# Antibody variants against an ATP-cone protein

The target is an ATP-cone domain-containing protein from the Microgenomates group.

Target sequence: MAMTDKKQVLKLDGSIEVFDPQKIKRVVCAAGLTNEQGEKLIATVSDFIYSMGENPVSSEIIRDKVYEELKKASSYTAGLFAWYEKTKEKNNNLQLSKI

Starting antibody Fv, with each chain numbered sequentially: VH: EVQLQQSGPELVKPGASVKISCKASGYSIKYYFLNWVKQSPEKSLEWIGEMFSLFDLITYNQNFKAKATLTVDQSSSTAYMQLKSLTSEDSAVYYCARIDFPGDIPPPSGMAVWGTGTTVTVSS VL: DIQMTQSPASLSASVGATVTITCRTSENPNGGVAWYQQRQGKSPQLLVYATSNLADGVPSRFSGSGSGTQYSLKINSLQSEDVARYYCQHRYSDIVTFGGGTQLEIK

Predicted complex (target, then binder):
């Protein structure tokens, strides 16, 4: 009997999906990071997530780590990400809130 | 109606400091990027810096780090830029400007709302 | 070294003409380019954001295009109220840079 080696994400609605760093990269690059910044960010976030013992990992933990790394890479992109997070209860369709 | 009202013109002597105000109305100043831009008498535009005060994010153009200080007073919904050690090269019109986020689409880098402008003249 | 080269520096054209103003960037701006119009004695006004999106209230005779390091603002059916100075702007590594500007006149 083998357990899955893939990291899973526990979403706020209780659903579970596979951790997908390319989804994160698409969102942060659409918000303003260069391709090179996006690759570096997802490498760092992935290393952090896989170093954790938990599986599934809360989507909030992933979001907070992404924000932490965004602040290092681009204050503008971090501020934009934070702005979308502040408006998500007013608009459930915001793309950045889905990370 | 979103508006940015700037303080009036300043005539100052070399070596002095000036503090320019930018009062926001029609929105909460802390939830938007506010930028400052210098327009020379030759009409060139030069970005000074920006602030996102909800998270205390401030970015300066390196050319202005020793010249300008950006602050905000949340209670009065007013942003400020202080310019120090003024020389004739600092004579310009200074604008504040807000970046808007249109709907759910990834953000534009454009400044959609501009202040009224503040003319600073450094006398000899 | 972040630069935007805007051309031409000045432009004169007849009412009804089509004109194009260009910007070349030293870096590839991931968020595209914005364009501003500044009429004499007024603050700048946003015309185009993210390369090709018209700001609210901007007439459809204005259009933006481009990719990579080459960007353009096009004005079809030029009108007398289009006399203004035009600027491109981008952001790269958090730094905002403006083009040198283009003065548009009616001949």
């Amino acid at each position: 009997m083998a357990m899955t080696d893939k990291k899973q994400v526990l979403k706020l609605d209780g659903s579970i999906e596979v951790f997908d760093p390319q989804k994160i990269k698409r969102v942060v690059c659409a918000a303003g990071l260069t391709n090179e910044q996006g690759e570096k960010l997802i490498a760092t976030v992935s290393d952090f997530i896989y170093s954790m013992g938990e599986n599934p990992v809360s989507s909030e933990i992933i979001r907070d780590k992404v924000y932490e790394e965004l602040k290092k890479a681009s204050s503008y992109t971090a501020g934009l990400f934070a702005w979308y997070e502040k408006t998500k209860e007013k608009n459930n369709n915001l793309q950045l809130s889905k990370i | 109606e979103v508006q940015l009202q700037q303080s009036g013109p300043e005539l100052v002597k070399p070596g002095a400091s000036v503090k320019i105000s930018c009062k926001a109305s029609g929105y909460s100043i802390k939830y938007y990027f506010l930028n400052w831009v210098k327009q020379s008498p030759e009409k060139s535009l030069e970005w000074i810096g920006e602030m996102f005060s909800l998270f205390d994010l401030i970015t300066y153009n390196q050319n202005f780090k020793a010249k300008a200080t950006l602050t905000v007073d949340q209670s009065s919904s007013t942003a400020y830029m202080q310019l120090k050690s003024l020389t004739s090269e600092d004579s310009a019109v200074y604008y504040c400007a807000r970046i808007d986020f249109p709907g759910d689409i990834p953000p534009p880098s454009g400044m959609a709302v501009w202040g009224t402008g503040t003319t600073v003249t450094v006398s000899s | 070294d972040i630069q935007m080269t805007q051309s031409p520096a000045s432009l004169s054209a007849s009412v009804g003409a089509t004109v194009t103003i260009t910007c070349r960037t030293s870096e590839n701006p991931n968020g595209g380019v914005a364009w501003y119009q500044q009429r004499q004695g007024k603050s700048p006004q946003l015309l185009v954001y993210a390369t090709s999106n018209l700001a609210d209230g901007v007439p459809s005779r204005f259009s933006g295009s481009g990719s990579g390091t080459q960007y353009s603002l096009k004005i079809n059916s030029l009108q007398s109220e289009d006399v203004a100075r035009y600027y491109c702007q981008h952001r790269y590594s958090d730094i905002v840079t403006f083009g040198g500007g283009t003065q548009l006149e009616i001949k």

Every structure and binding outcome described here is a computed prediction, not a measurement.

## Around target Ser75 and the nearby helices

Problem: Heavy Thr59 grazes target Ser75. Is the Thr59 to Asn variant worth pursuing for binding?

Solution: Not for binding; the prediction is essentially unchanged. Asn59 brushes target Ser75 and Tyr76, and light Ser93 gains a hydrogen bond to target Gln37. One small polar residue seems to serve as well as another here, and the starting design remains the parent.

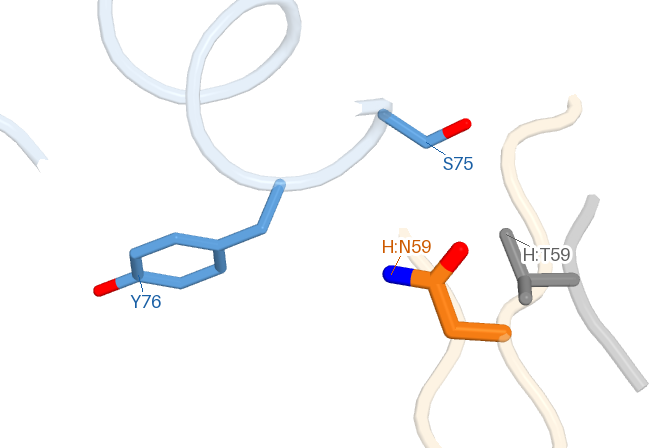
Heavy Thr59 to Asn near target Ser75 and Tyr76, with the old side chain gray, the new one orange and target residues blue. Throughout, dashed lines are the polar contacts of just the one model drawn; the text counts only contacts that most of the models share.

Problem: Heavy Pro106 rests against target Ala30. With Pro106 to Ile, is predicted binding stronger or weaker?

Solution: Neither; about equal. Ile106 leaves Ala30 and skims target Tyr84, while heavy Pro108 meets target Leu80. Light Asn30 shifts a hydrogen bond from the backbone of target Leu33 to that of Gly32. Gains and losses may cancel, and the parent stays.

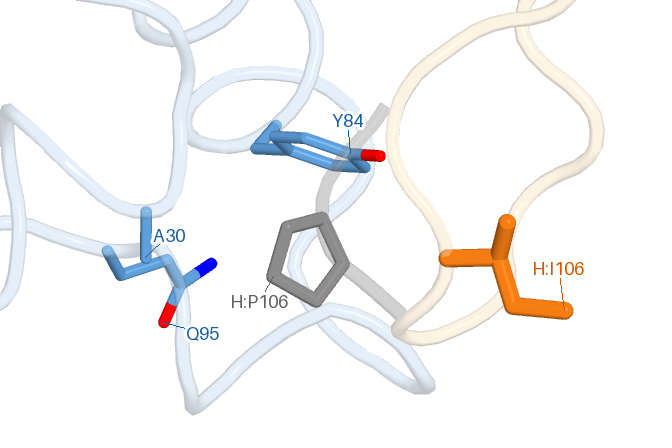
Heavy Pro106 to Ile, with target Ala30, Tyr84 and Gln95.

Problem: Light Asp94 hydrogen-bonds to target Ser74 and the backbone of Ser75. Is binding impaired by Asp94 to Phe?

Solution: Yes, it is predicted to be impaired. The variant cannot be placed reliably on the target and is dropped. A phenyl ring cannot replace the carboxylate's hydrogen bonds and probably suits this polar spot poorly.

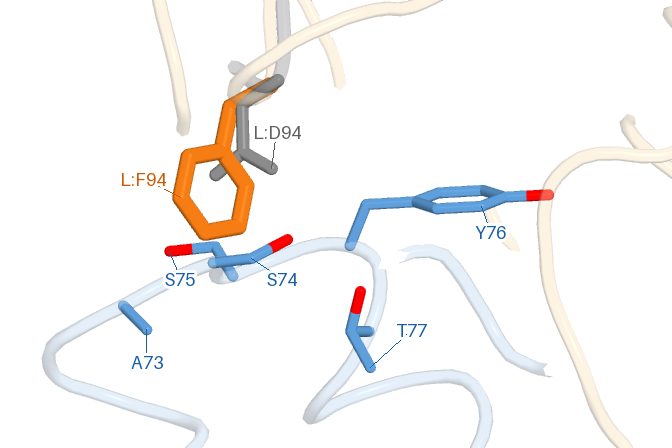
Light Asp94 to Phe, laid onto the parent's pose, beside target Ala73 through Thr77.

Problem: Heavy Phe101 lies against target Leu80 and Trp83. Is the Phe101 to Leu variant worth pursuing?

Solution: Yes, it is predicted to bind better and becomes the parent. Leu101 keeps Trp83 but gives up Leu80. Heavy Phe55 now reaches Trp83 too, while heavy Tyr31 loses its backbone hydrogen bond to it. A smaller hydrophobic side chain may let the heavy loops settle better around the tryptophan.

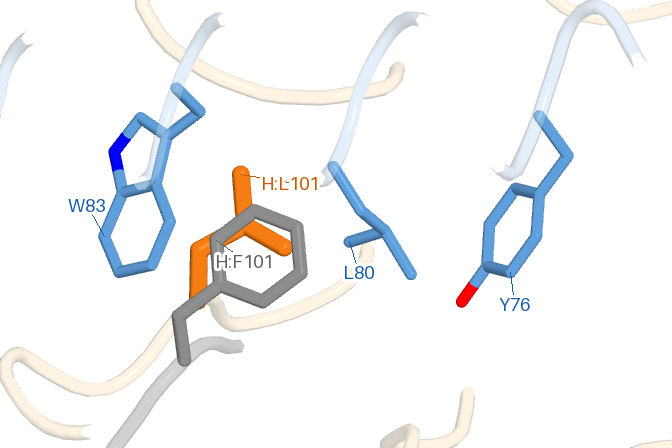
Heavy Phe101 to Leu, with target Tyr76, Leu80 and Trp83.

Problem: Light Arg91 leans on target Tyr76. Does Arg91 to His make predicted binding stronger or weaker?

Solution: Much weaker, with no dependable bound arrangement, so the parent stays. Arginine's long, positively charged side chain can lie along an aromatic ring, and the shorter, mostly neutral histidine probably cannot do the same job.

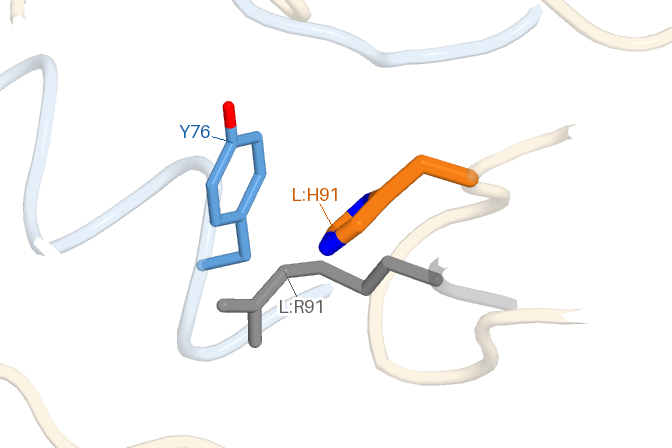
Light Arg91 to His, with target Tyr76.

## Light CDR1 and the heavy loops

Problem: Light Pro29 has no lasting contact with the target. Is binding impaired by Pro29 to Val?

Solution: No, predicted binding is preserved. Val29 also stays clear of the target, which likely explains the indifference. The parent is unchanged.

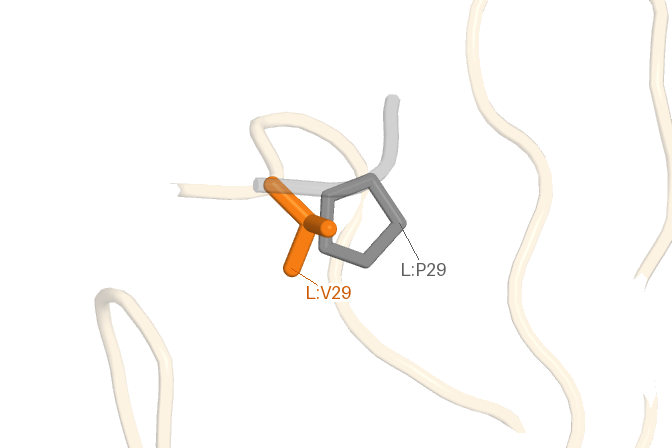
Light Pro29 to Val, with no target residue close enough to draw.

Problem: Heavy Phe55 contacts target Ala82 and Trp83. Heavy Gly103 grazes target Trp83, Tyr84, Thr87 and Asn91, and heavy Ser109 grazes target Tyr76. Is a variant combining Phe55 to Leu, Gly103 to Trp and Ser109 to Met worth pursuing?

Solution: No, it is predicted to bind worse and is set aside. Leu55 keeps Ala82 but trades Trp83 for target Tyr67. Trp103 meets target Lys90 and forms a backbone hydrogen bond with Asn91, while Met109 makes no steady contact. Heavy Leu54 loses target Lys86. New contacts need not mean a better fit, though no single mutation can be blamed.

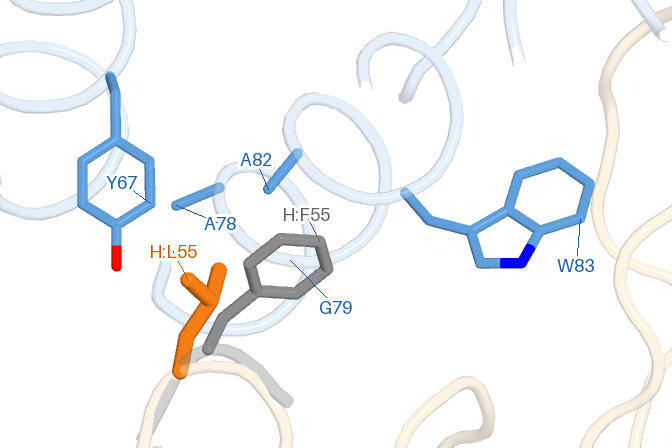
Heavy Phe55 to Leu, with target Tyr67, Ala82 and Trp83.

Problem: Light Gly32 makes no steady target contact. With Gly32 to Phe, is predicted binding stronger or weaker?

Solution: Stronger, and this variant becomes the parent. The ring settles against target Ala31 and Gly32, plausibly covering surface that those small residues leave open. Hydrogen bonds also appear from heavy Thr59 to target Ser75, and from light Ser93 to target Gln37 and the Ala73 backbone, so some benefit may be indirect.

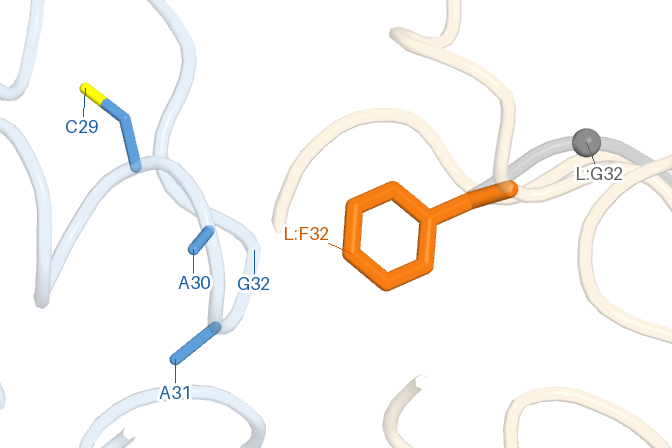
Light Gly32 to Phe, with target Cys29, Ala30, Ala31 and Gly32.

Problem: Heavy Leu57 sits against target Lys71, Ser75 and Ala78, heavy Asp104 brushes target Tyr84, and light Phe32 covers target Ala31 and Gly32. Is binding impaired by combining Leu57 to Phe, Asp104 to Ala and Phe32 to Val?

Solution: Yes, severely in the prediction, which finds no convincing complex. Crowding at heavy 57 or loss of the light Phe32 ring could contribute, but their effects cannot be separated. The parent stays.

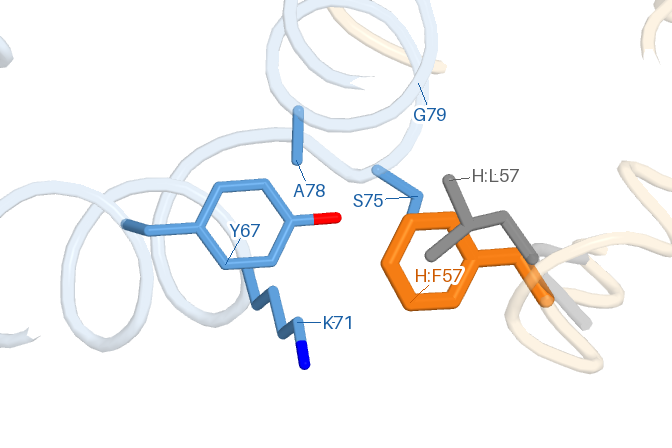
Heavy Leu57 to Phe, with target Tyr67, Lys71, Ser75 and Ala78.

Problem: Heavy Phe52 lies over target Gly79 and Trp83. Heavy Ser109 skims target Tyr76, on which light Arg91 rests. Is a variant with Phe52 to Trp, Ser109 to Gly and Arg91 to Gln worth pursuing?

Solution: No, it is predicted to bind far worse, lacks a reliable placement and is dropped. Losing Arg91 is a reasonable suspect given the histidine result, although this variant does not isolate it.

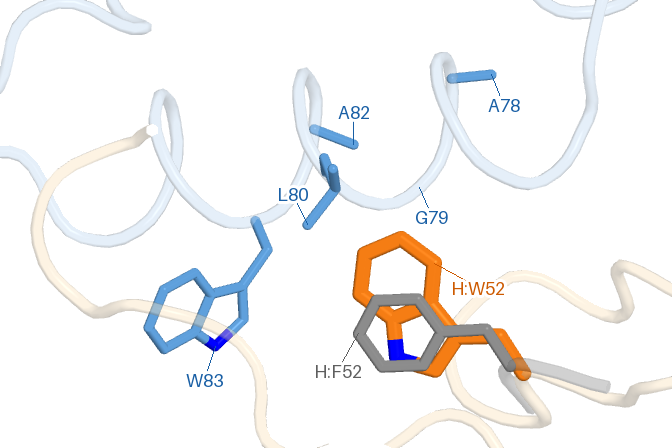
Heavy Phe52 to Trp, laid onto the parent's pose, with target Gly79, Leu80 and Trp83.

Problem: Heavy Asp104 only brushes target Tyr84. Does Asp104 to Gly make predicted binding stronger or weaker?

Solution: Neither; about equal, so the parent stands. Gly104 still brushes Tyr84, while heavy Leu57 loses target Ser75 and light Phe32 loses target Ala31. The carboxylate seems dispensable, which suggests that removing it was not the main trouble in the Ala104 combination.

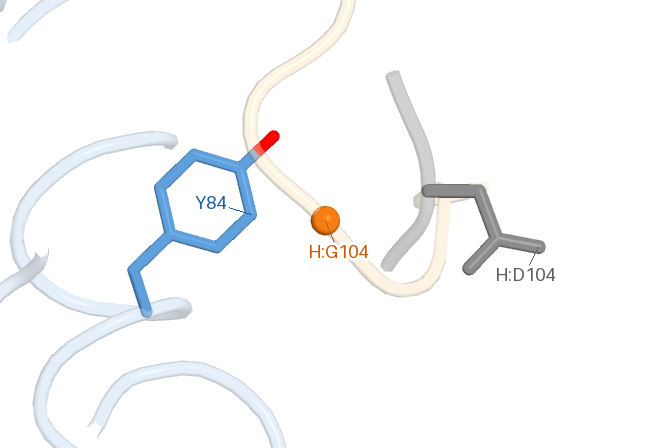
Heavy Asp104 to Gly, with target Tyr84.

## The antibody's aromatic side chains and their surroundings

Problem: Heavy Phe52 contacts target Gly79 and Trp83, heavy Pro107 contacts target Leu80, and light Tyr92 contacts target Thr34. Is binding impaired by Phe52 to Trp, Pro107 to Ile and Tyr92 to Asn together?

Solution: Yes, predicted binding is impaired, and the parent is retained. Trp52 keeps both partners, so the larger ring can be accommodated. Ile107 only grazes target Ala30, and Asn92 loses Thr34. Heavy Pro102 picks up Leu80 and Trp83, but heavy Phe33 loses Leu80. The lost packing may outweigh the gains.

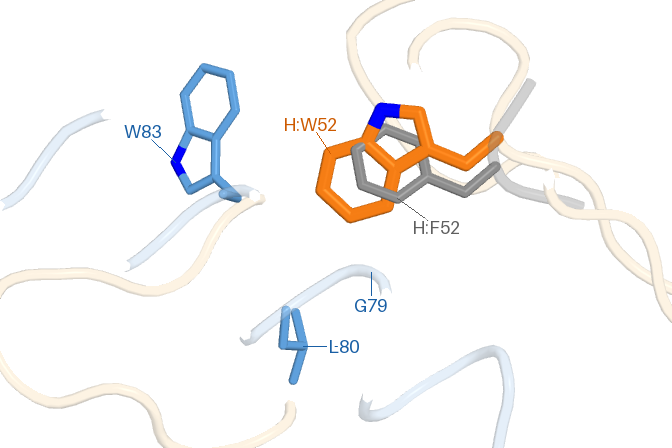
Heavy Phe52 to Trp, with target Gly79, Leu80 and Trp83.

Problem: Heavy Phe33 nestles against target Tyr76, Gly79 and Leu80. Heavy Leu54 grazes target Lys86, and the backbone of heavy Pro108 hydrogen-bonds to Tyr76. Is a variant with Phe33 to Trp, Leu54 to Gln and Pro108 to Leu worth pursuing?

Solution: No, it is predicted to bind far worse and is discarded, with no trustworthy complex emerging. Tryptophan may crowd the target helix, or losing proline may reshape heavy CDR3, but the cause is unresolved.

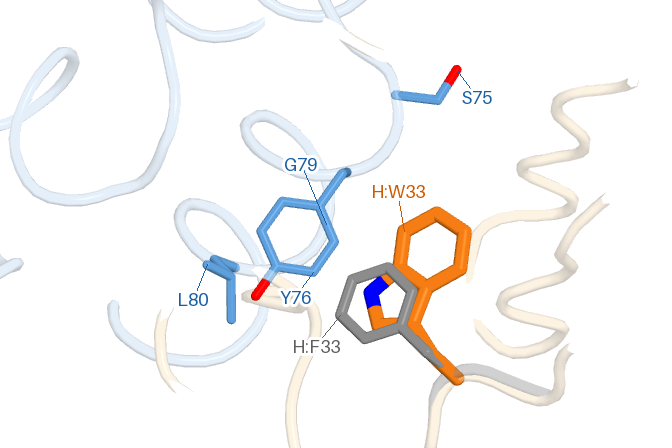
Heavy Phe33 to Trp, laid onto the parent's pose, with target Ser75, Tyr76, Gly79 and Leu80.

Problem: Heavy Tyr31 skims target Trp83, light Tyr92 rests on target Thr34, and light Ser93 hydrogen-bonds to target Gln37 and the Ala73 backbone. With Tyr31 to Asp, Tyr92 to Phe and Ser93 to Gln, is predicted binding stronger or weaker?

Solution: Much stronger, and all three mutations enter the parent. Asp31 still skims Trp83, and Phe92 holds Thr34 without the hydroxyl. Gln93 keeps the bond to Gln37, exchanges the Ala73 backbone for that of target Gly32, and lies against target Ser74. Heavy Thr59 loses its bond to target Ser75. Glutamine's longer reach may help bridge these target segments, but the credit belongs to the set.

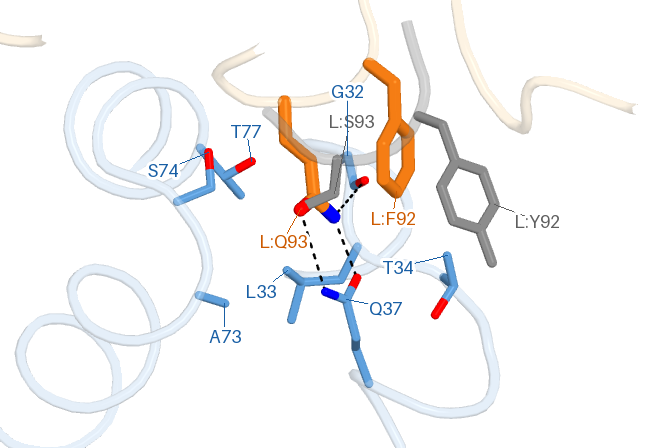
Light Ser93 to Gln and Tyr92 to Phe, with target Gly32, Thr34, Gln37, Ala73 and Ser74.

Problem: Heavy Phe55 lies against target Ala82 and Trp83. Is binding impaired by Phe55 to Tyr?

Solution: No, predicted binding is preserved. Tyr55 keeps Ala82 but lets go of Trp83. The added hydroxyl appears tolerated without offering an advantage, and the parent stays.

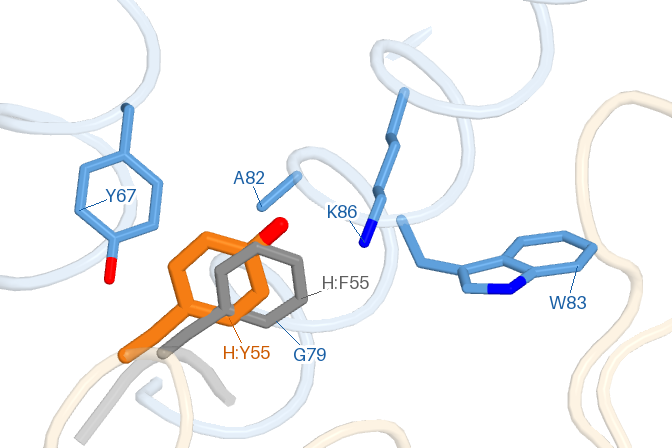
Heavy Phe55 to Tyr, with target Tyr67, Ala82, Trp83 and Lys86.

## The interface as a whole

The best design carries heavy Tyr31 to Asp and Phe101 to Leu, plus light Gly32 to Phe, Tyr92 to Phe and Ser93 to Gln. It is predicted to bind far better than the start, with a confidently modelled interface.

Final sequence: VH: EVQLQQSGPELVKPGASVKISCKASGYSIKDYFLNWVKQSPEKSLEWIGEMFSLFDLITYNQNFKAKATLTVDQSSSTAYMQLKSLTSEDSAVYYCARIDLPGDIPPPSGMAVWGTGTTVTVSS VL: DIQMTQSPASLSASVGATVTITCRTSENPNGFVAWYQQRQGKSPQLLVYATSNLADGVPSRFSGSGSGTQYSLKINSLQSEDVARYYCQHRFQDIVTFGGGTQLEIK

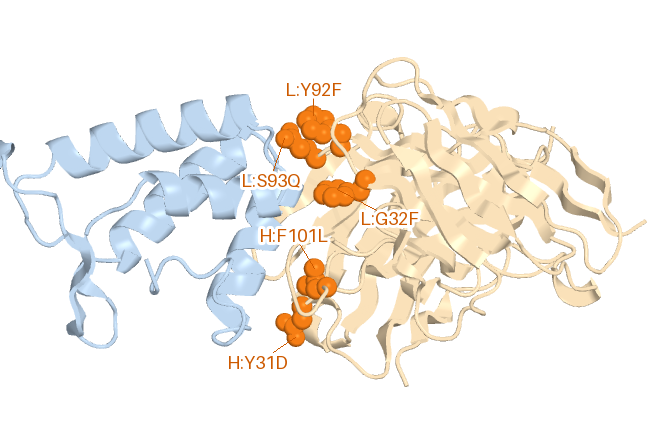
The final complex, with the target pale blue, the antibody pale orange and side chains that differ from the start as orange spheres.

The predictions favor hydrophobic cover for the target helix bearing Tyr76, Gly79, Leu80, Ala82 and Trp83. Rings at heavy 33, 52 and 55 supply much of it, and leucine is preferred to phenylalanine at heavy 101. Heavy Leu54, Leu57 and Ile105 extend the cover to target Lys86, Lys71 and Tyr84, while heavy Pro108 and light Arg91 meet Tyr76.

On the light chain, the models favor a ring at 92 against target Thr34, and hydrogen-bonding side chains, Gln93 and Asp94, for target Gly32, Gln37 and Ser74 through Tyr76. They also prefer phenylalanine to glycine at light 32, although its direct contacts are not prominent in the final complex.

The predictions argue against shortening light Arg91 or replacing light Asp94 with a hydrophobic ring. Enlarging heavy 33, 52 or 57 deserves caution, though each was tried only alongside other mutations. The substitutions tried singly at heavy 59, 104 and 106 and light 29 offer little predicted gain.